# Minibinder design against a Saccharopolyspora GAF domain-containing protein

The target is a GAF domain-containing protein from Saccharopolyspora.

Target sequence: MTEDYRLERHGNPLENDPGAFQRRQRLQQLGLTRTGARELDAFAADLAADVSSMTGGGLPYTMVNLFFDADQEPVQYFAGLHDPNGGMKRYMNLNEGFCAHVVKRRLALQLDDVCDYPRFGENPALDLLNVRTYLGAPVIDDDGTVLATVCTVDNDVRKYGRDGIAFIKEKANAVLDILKRPLTPVVDGERL

Starting binder: SLKEELKELIKAAREVEKYIEKLEGMKASLENSYNHERAQRTLAKIEKAILKVQKEIKEEEAQ

Predicted complex (target, then binder):
């Protein structure tokens, strides 16, 4: 027992998530689909600017992710996206990246350098996006449902310090109000 | 010995993992989030030590 320590292998943290049905119902009630939204892209761009102002340096990737983990083909979908380098798709598998872990854990996650955390060493995001820094928080509705995540991702080490968790939690609270409003779909090929 | 050190490190890691699980079962709060973040960093340090000791044991056994 104590002699057999194994690092948690990266997989889909939301496989068999008991909250998946409630999340699906709540997303349906709010009309949230696998579609980008102008208001959420604007939020993501503002978040990227705030990160740059707070920490210095360039603009990070930022996202507002929805989780369709109860669907036949489950994905996370970037309903809001700021991509400083261009070309990023609006979807990822649930075993990729760190936001599914945030949904499962229901707590903010701050990884100042992902390379310092052995249990995330096999996460495909390290190779796919060359991720060094992650900061994310769950967007939790009034009924306790985790609807979404708000996160920042960077290819360089970015130090948020002691202010990071409070910052990203405040952003997650702010986006909850936006998710409850009518949203404007992003048309294919349109850029923000 | 290295094997005794490994056992103590694994014990420590398991204790931190239990604490993390406790925090994840509690209501989200700013303080709970800070405690969780600190526990994650502590666990990462222990896991780095485990991997290092495991490598050293493997190297000694290959000699």
């Amino acid at each position: 027992m104590t002699e057999d320590y194994r690092l948690e292998r990266h997989g889909n943290p939301l496989e068999n998530d008991p909250g998946a049905f409630q999340r699906r119902q709540r997303l349906q009630q709010l009309g949230l689909t696998r579609t980008g939204a102008r208001e959420l892209d604007a939020f993501a761009a503002d978040l990227a600017a705030d990160v740059s102002s707070m920490t210095g340096g360039g603009l990070p990737y930022t996202m507002v992710n929805l989780f369709f983990d109860a669907d036949q083909e489950p994905v996370q979908y970037f309903a809001g996206l700021h991509d400083p380098n261009g070309g990023m798709k609006r979807y990822m598998n649930l075993n990729e990246g760190f936001c599914a872990h945030v949904v499962k854990r229901r707590l903010a996650l701050q990884l100042d350098d992902v390379c310092d955390y052995p249990r995330f060493g096999e996460n495909p995001a390290l190779d796919l996006l060359n991720v060094r820094t992650y900061l994310g928080a769950p967007v939790i509705d009034d009924d306790g449902t985790v609807l979404a995540t708000v996160c920042t991702v960077d290819n360089d080490v970015r130090k948020y310090g002691r202010d990071g968790i409070a910052f990203i939690k405040e952003k997650a609270n702010a986006v909850l109000d936006i998710l409850k409003r009518p949203l404007t779909p992003v048309v294919d090929g349109e850029r923000l | 010995s290295l094997k005794e050190e490994l056992k103590e490190l694994i014990k420590a890691a398991r204790e931190v993992e239990k604490y993390i699980e406790k925090l994840e079962g509690m209501k989200a709060s700013l303080e709970n989030s800070y405690n969780h973040e600190r526990a994650q960093r502590t666990l990462a340090k222990i896991e780095k030590a485990i991997l290092k000791v495991q490598k050293e044991i493997k190297e000694e056994e290959a000699q």

All structures and binding outcomes described here are computed, and none has been measured.

1. The first variant changes A to S at position 28, S to T at position 29 and S to E at position 33. Predicted affinity rises, and this becomes the best design so far. The original residues only graze the target. In the binder's loop, S28 now hydrogen bonds to target K169, while T29 makes no lasting contact. On helix 2, E33 lies against target L107, A108, I165 and K169, with a hydrogen bond to the A108 backbone and a salt bridge to K169. These polar contacts plausibly explain the gain, though no substitution is tested alone.

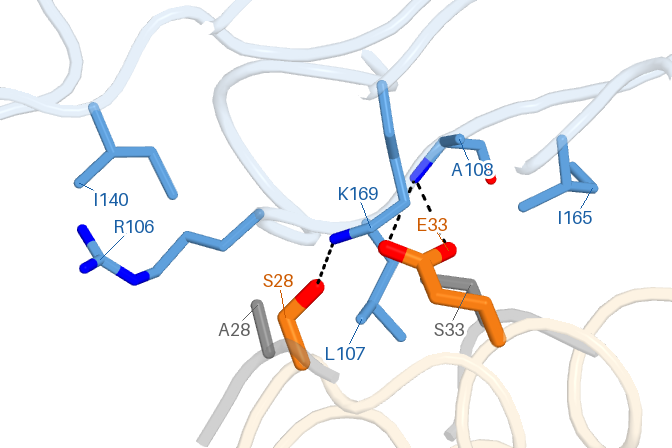
S to E at position 33 and A to S at position 28 near target L107, A108, I165 and K169, with old side chains gray, new ones orange and target residues blue. Only one of the repeated predictions is pictured each time, with dashes for its possible hydrogen bonds; the description keeps to bonds found in a majority of the models.

2. Q to L at position 40, on helix 2, is predicted to be beneficial and is carried forward. Q40 brushes target R105 and Y117, and L40 adds only a glancing contact with target L109. Leucine may suit these partly nonpolar surroundings or stabilize the helix, but such light contacts do not settle the reason.

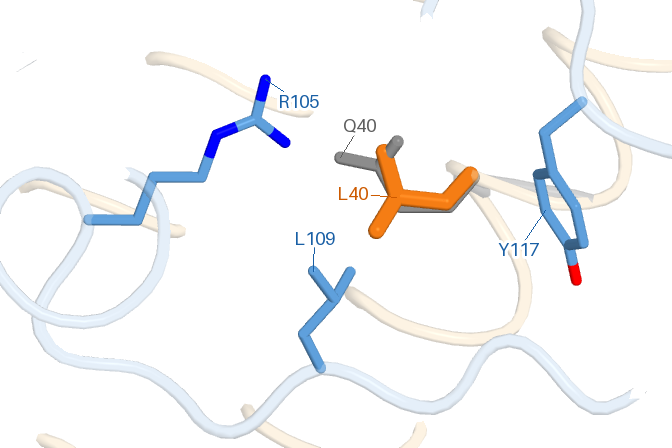
Q to L at position 40, with target R105, L109 and Y117.

3. With L to E at position 30, the design is less likely to bind, by the model, so L30 stays. The leucine on helix 2 rests against target A166 and K169, whereas glutamate holds no steady contact. Binder Y34 also loses its packing on target I165 and its hydrogen bond to the backbone of target R162. Despite the nearby lysine, this spot seems to favor nonpolar packing over another negative charge.

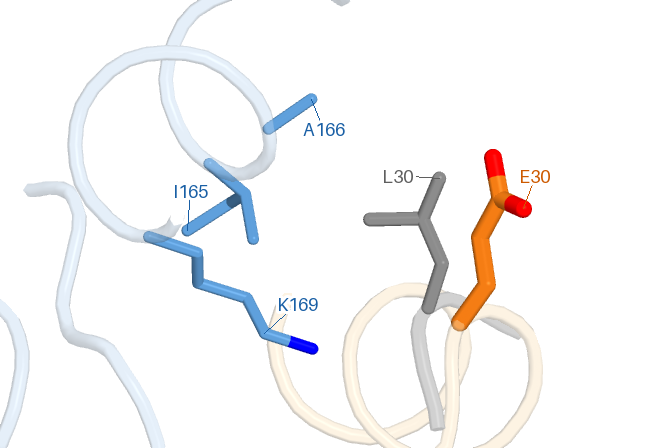
L to E at position 30, with target I165, A166 and K169.

4. This variant combines A to E at position 13, E to Y at position 33 and K to D at position 48. The predicted effect is strongly negative, and none is kept. The model cannot place the binder reliably, so only the old contacts offer clues. Binder A13, on helix 1, sits against target Y5, where a larger, charged residue may not fit. Tyrosine cannot reproduce the salt bridge from binder E33 to target K169, and D48 puts an acid where lysine paired with target D116. Any of these could contribute.

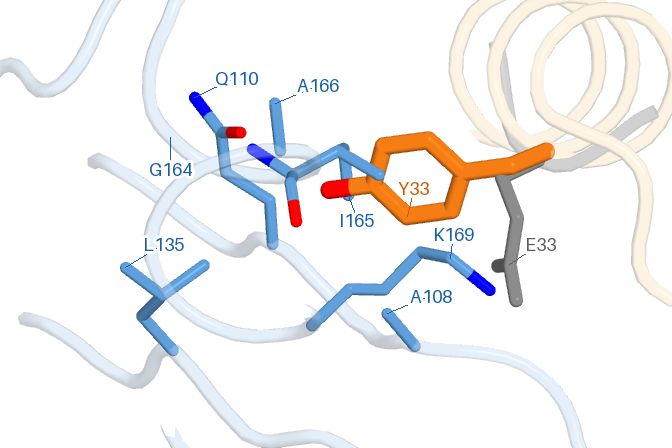
E to Y at position 33, laid onto the earlier design's pose, with target residues including A108, I165 and K169.

5. I to N at position 10, E to H at position 37 and L to R at position 40 are made together. Predicted affinity falls sharply, and the variant is dropped. No dependable complex emerges. Binder I10, on helix 1, had packed against target E3 and Y5, a role less suited to polar asparagine. On helix 2, H37 removes an acid that lightly touched target Q110, Y117 and I165, and R40 may bring a positive charge near target R105. Their separate effects are unknown.

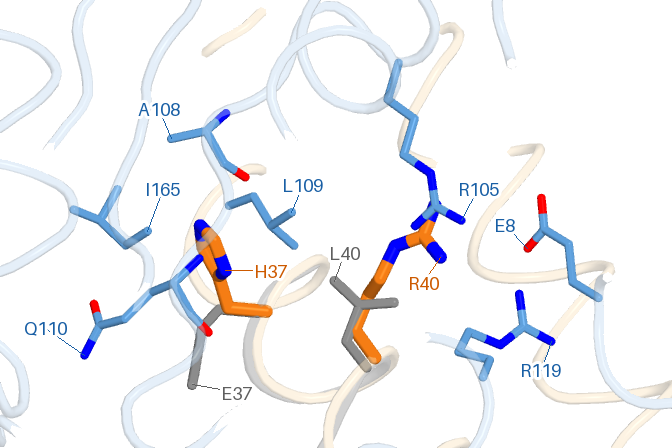
E to H at position 37 and L to R at position 40, laid onto the earlier design's pose, with target residues including R105, L109, Q110 and I165.

6. K to R at position 7 is predicted to be neutral, and K7 is retained. From helix 1, either side chain packs against target E3 and forms a salt bridge with it, so the two positive groups appear interchangeable.

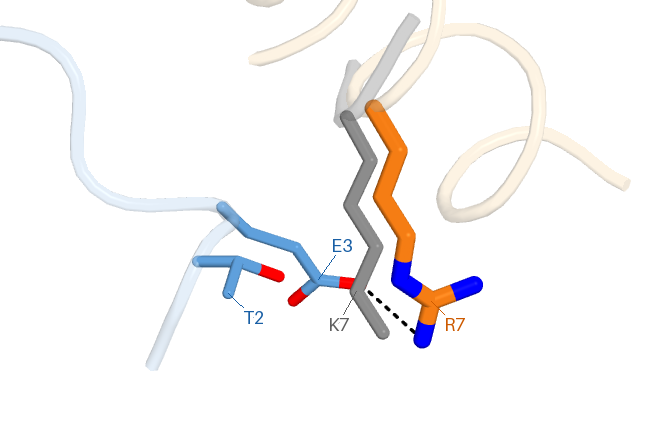
K to R at position 7, with target T2 and E3.

7. The substitutions here are I to R at position 10, E to F at position 33 and E to H at position 37. By the model, the variant is far less likely to bind, and it is set aside. Its position on the target is uncertain. R10 puts a charge where isoleucine packed on target Y5, and the F33 side chain can neither hydrogen bond to target A108 nor pair with target K169. H37 has now appeared in two poor variants, as have a polar residue at 10 and an aromatic at 33, but always alongside other changes.

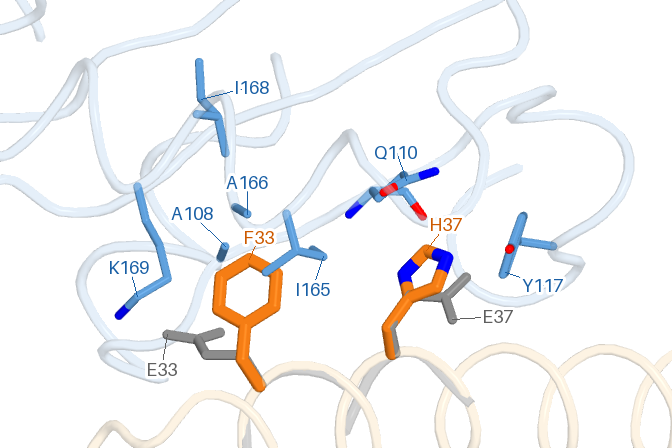
E to F at position 33 and E to H at position 37, laid onto the earlier design's pose, with target residues including A108, Q110, I165 and K169.

8. E to A at position 47 is predicted to be strongly deleterious, so E47 stays. This helix 2 glutamate hydrogen bonds to target Y5, forms a salt bridge with target R119 and packs against target Y5, L7 and P118. With alanine, the model finds no convincing binding arrangement. Removing both the charge and most of the side chain probably takes away a central anchor.

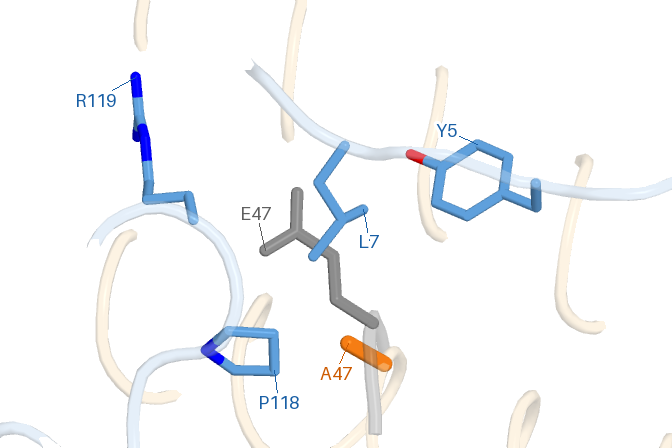
E to A at position 47, with target Y5, L7, P118 and R119.

9. For E to D at position 37, the predicted effect is positive, making this the best design so far. E37 only skims target Q110, Y117 and I165, while the shorter D37 settles against I165. One helical turn away, binder R41 gains a salt bridge with target D112. The shorter acid may fit better and help position that arginine. The gain comes even though binder I10 loses its packing on target E3 and binder Y34 loses its hydrogen bond to the target's R162 backbone.

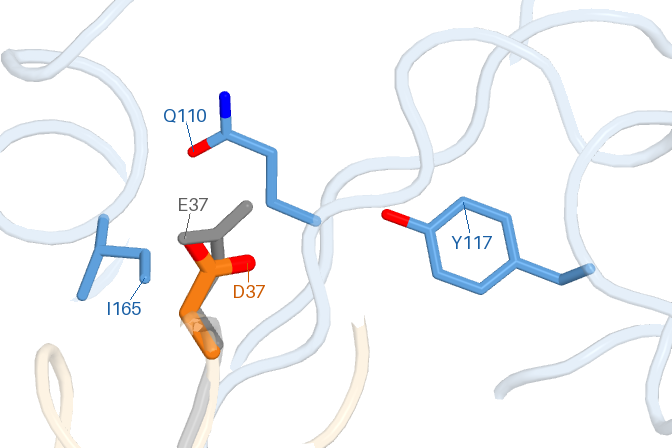
E to D at position 37, with target Q110, Y117 and I165.

10. Changing Q to R at position 54 leaves predicted affinity about the same, and Q54 is kept. The glutamine, late in helix 2, has no consistent target contact, while arginine hydrogen bonds to the backbone of target T2 and Y5. Such bonds near a chain end may do little more than replace bonds to water.

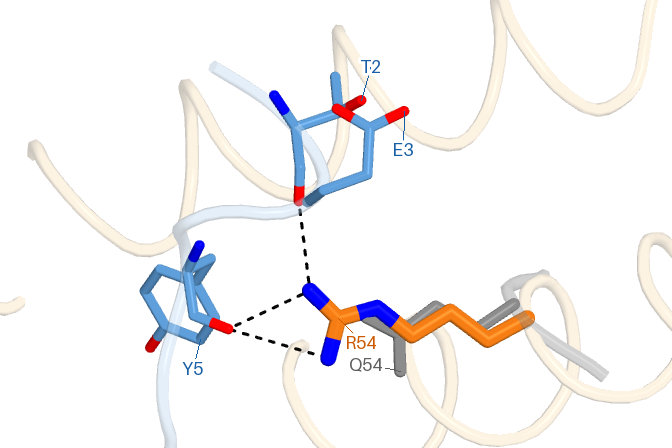
Q to R at position 54, with target T2, E3 and Y5.

11. H to D at position 36, on helix 2, has no clear predicted effect and is not adopted. Both residues pack on target L107, and aspartate adds a salt bridge to target R105. Binder L6 and Q54 pick up contacts with target E3, and binder Y34 regains its bond to the target's R162 backbone. However, binder E33 stops packing on target I165 and K169, so gains and losses may cancel.

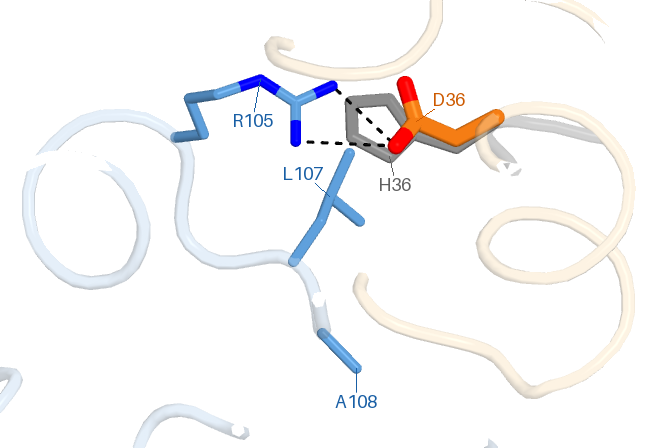
H to D at position 36, with target R105, L107 and A108.

12. With E to G at position 24, the design is about as likely to bind, by the model, and E24 remains. This helix 1 glutamate packs on target R105 and L107 and forms a salt bridge with R105, whereas glycine makes only faint contact. Meanwhile, binder I20 comes to rest on target R105, and binder H36 and K48 hydrogen bond to the backbone of target A108 and D116, respectively. Either these compensate or the salt bridge contributes little.

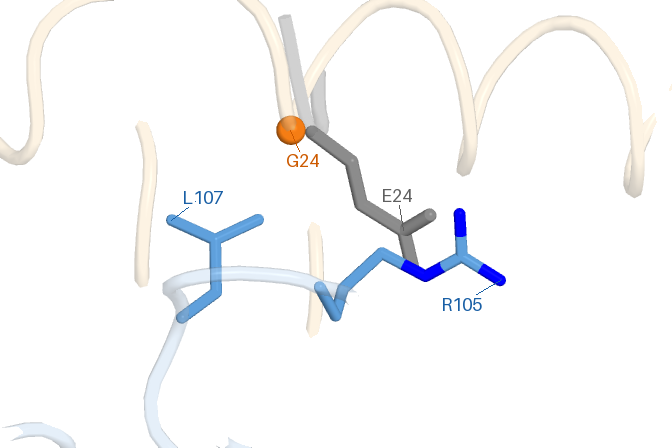
E to G at position 24, with target R105 and L107.

13. R to K at position 14, on helix 1, is predicted to be neutral and is not carried forward. Arginine lies against target Y5, while lysine makes no persistent contact. This particular contact with the tyrosine appears dispensable.

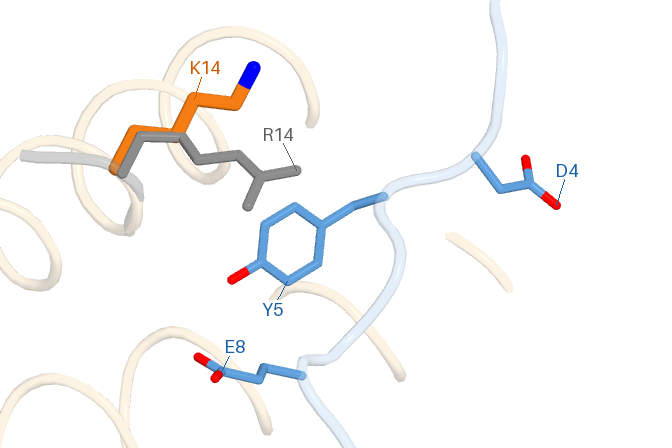
R to K at position 14, with target D4, Y5 and E8.

14. Predicted affinity holds steady with E to Y at position 24, so the best design so far is unchanged. Tyrosine keeps the packing on target R105 and L107 and replaces the salt bridge with a hydrogen bond to R105. Binder Y34 again bonds to the target's R162 backbone. Since glycine, glutamate and tyrosine fare alike, position 24 seems to need neither a particular size nor a charge.

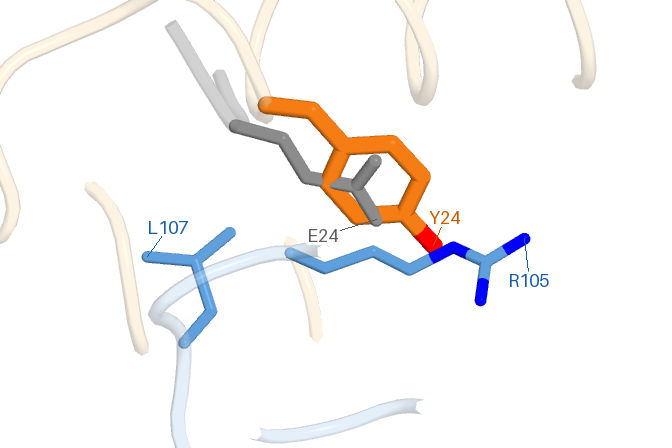
E to Y at position 24, with target R105 and L107.

15. E to M at position 47 is predicted to be deleterious, and the glutamate is retained. Methionine packs against target Y5, L7, P118 and R119 but loses the hydrogen bond to Y5 and the salt bridge to R119. Binder E17 also loses its salt bridge to target R119. The drop is smaller than with alanine, which suggests that bulk preserves part of this anchor and the carboxylate supplies the rest.

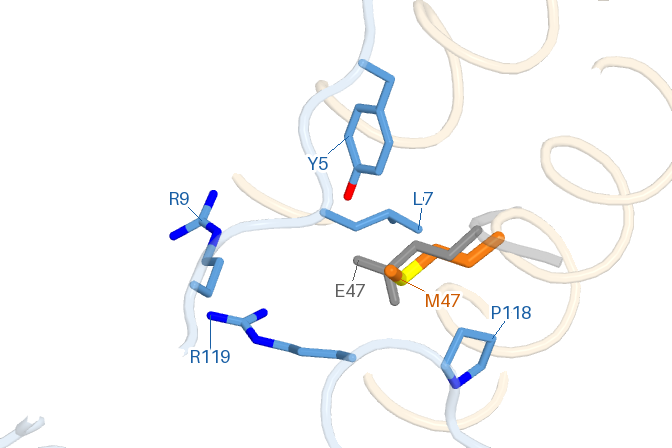
E to M at position 47, with target Y5, L7, R9, P118 and R119.

The best design overall is variant 9, which carries S28, T29, E33, D37 and L40. The model places it confidently and finds it far more likely to bind than the starting binder.

Final binder: SLKEELKELIKAAREVEKYIEKLEGMKSTLENEYNHDRALRTLAKIEKAILKVQKEIKEEEAQ

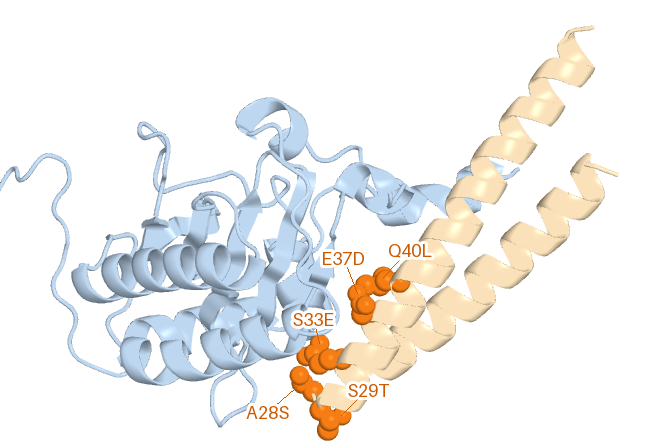
The final complex, with the target pale blue, the binder pale orange and the side chains that differ from the start shown as orange spheres.

The predictions favor a binder that holds two regions of this target. Around target Y5, P118 and R119, the clearest preference is for glutamate at binder position 47, which combines packing, a hydrogen bond and a salt bridge. In the modelled complex it is supported by nonpolar binder residues I10, A13, I50 and L51, an acid at 17 facing target R119, and a lysine at 48 facing target D116.

Around target L107, A108, I165, A166 and K169, the predictions favor leucine over glutamate at binder position 30, and aspartate over glutamate at 37. They also favor S28 and E33 as polar partners for target K169, although these were only introduced together with T29. Between the two regions, leucine is preferred to glutamine at binder position 40. Positions 7, 14, 24, 36 and 54 tolerate the substitutions tried, and added polar contacts at 36 and 54 bring no predicted gain.

The firmest things to avoid, by the model, are removing the acid at 47 and placing one at 30. Polar residues at 10, acids at 13 or 48, aromatics at 33, histidine at 37 and arginine at 40 also deserve caution, though each was seen only in combinations predicted to bind far worse.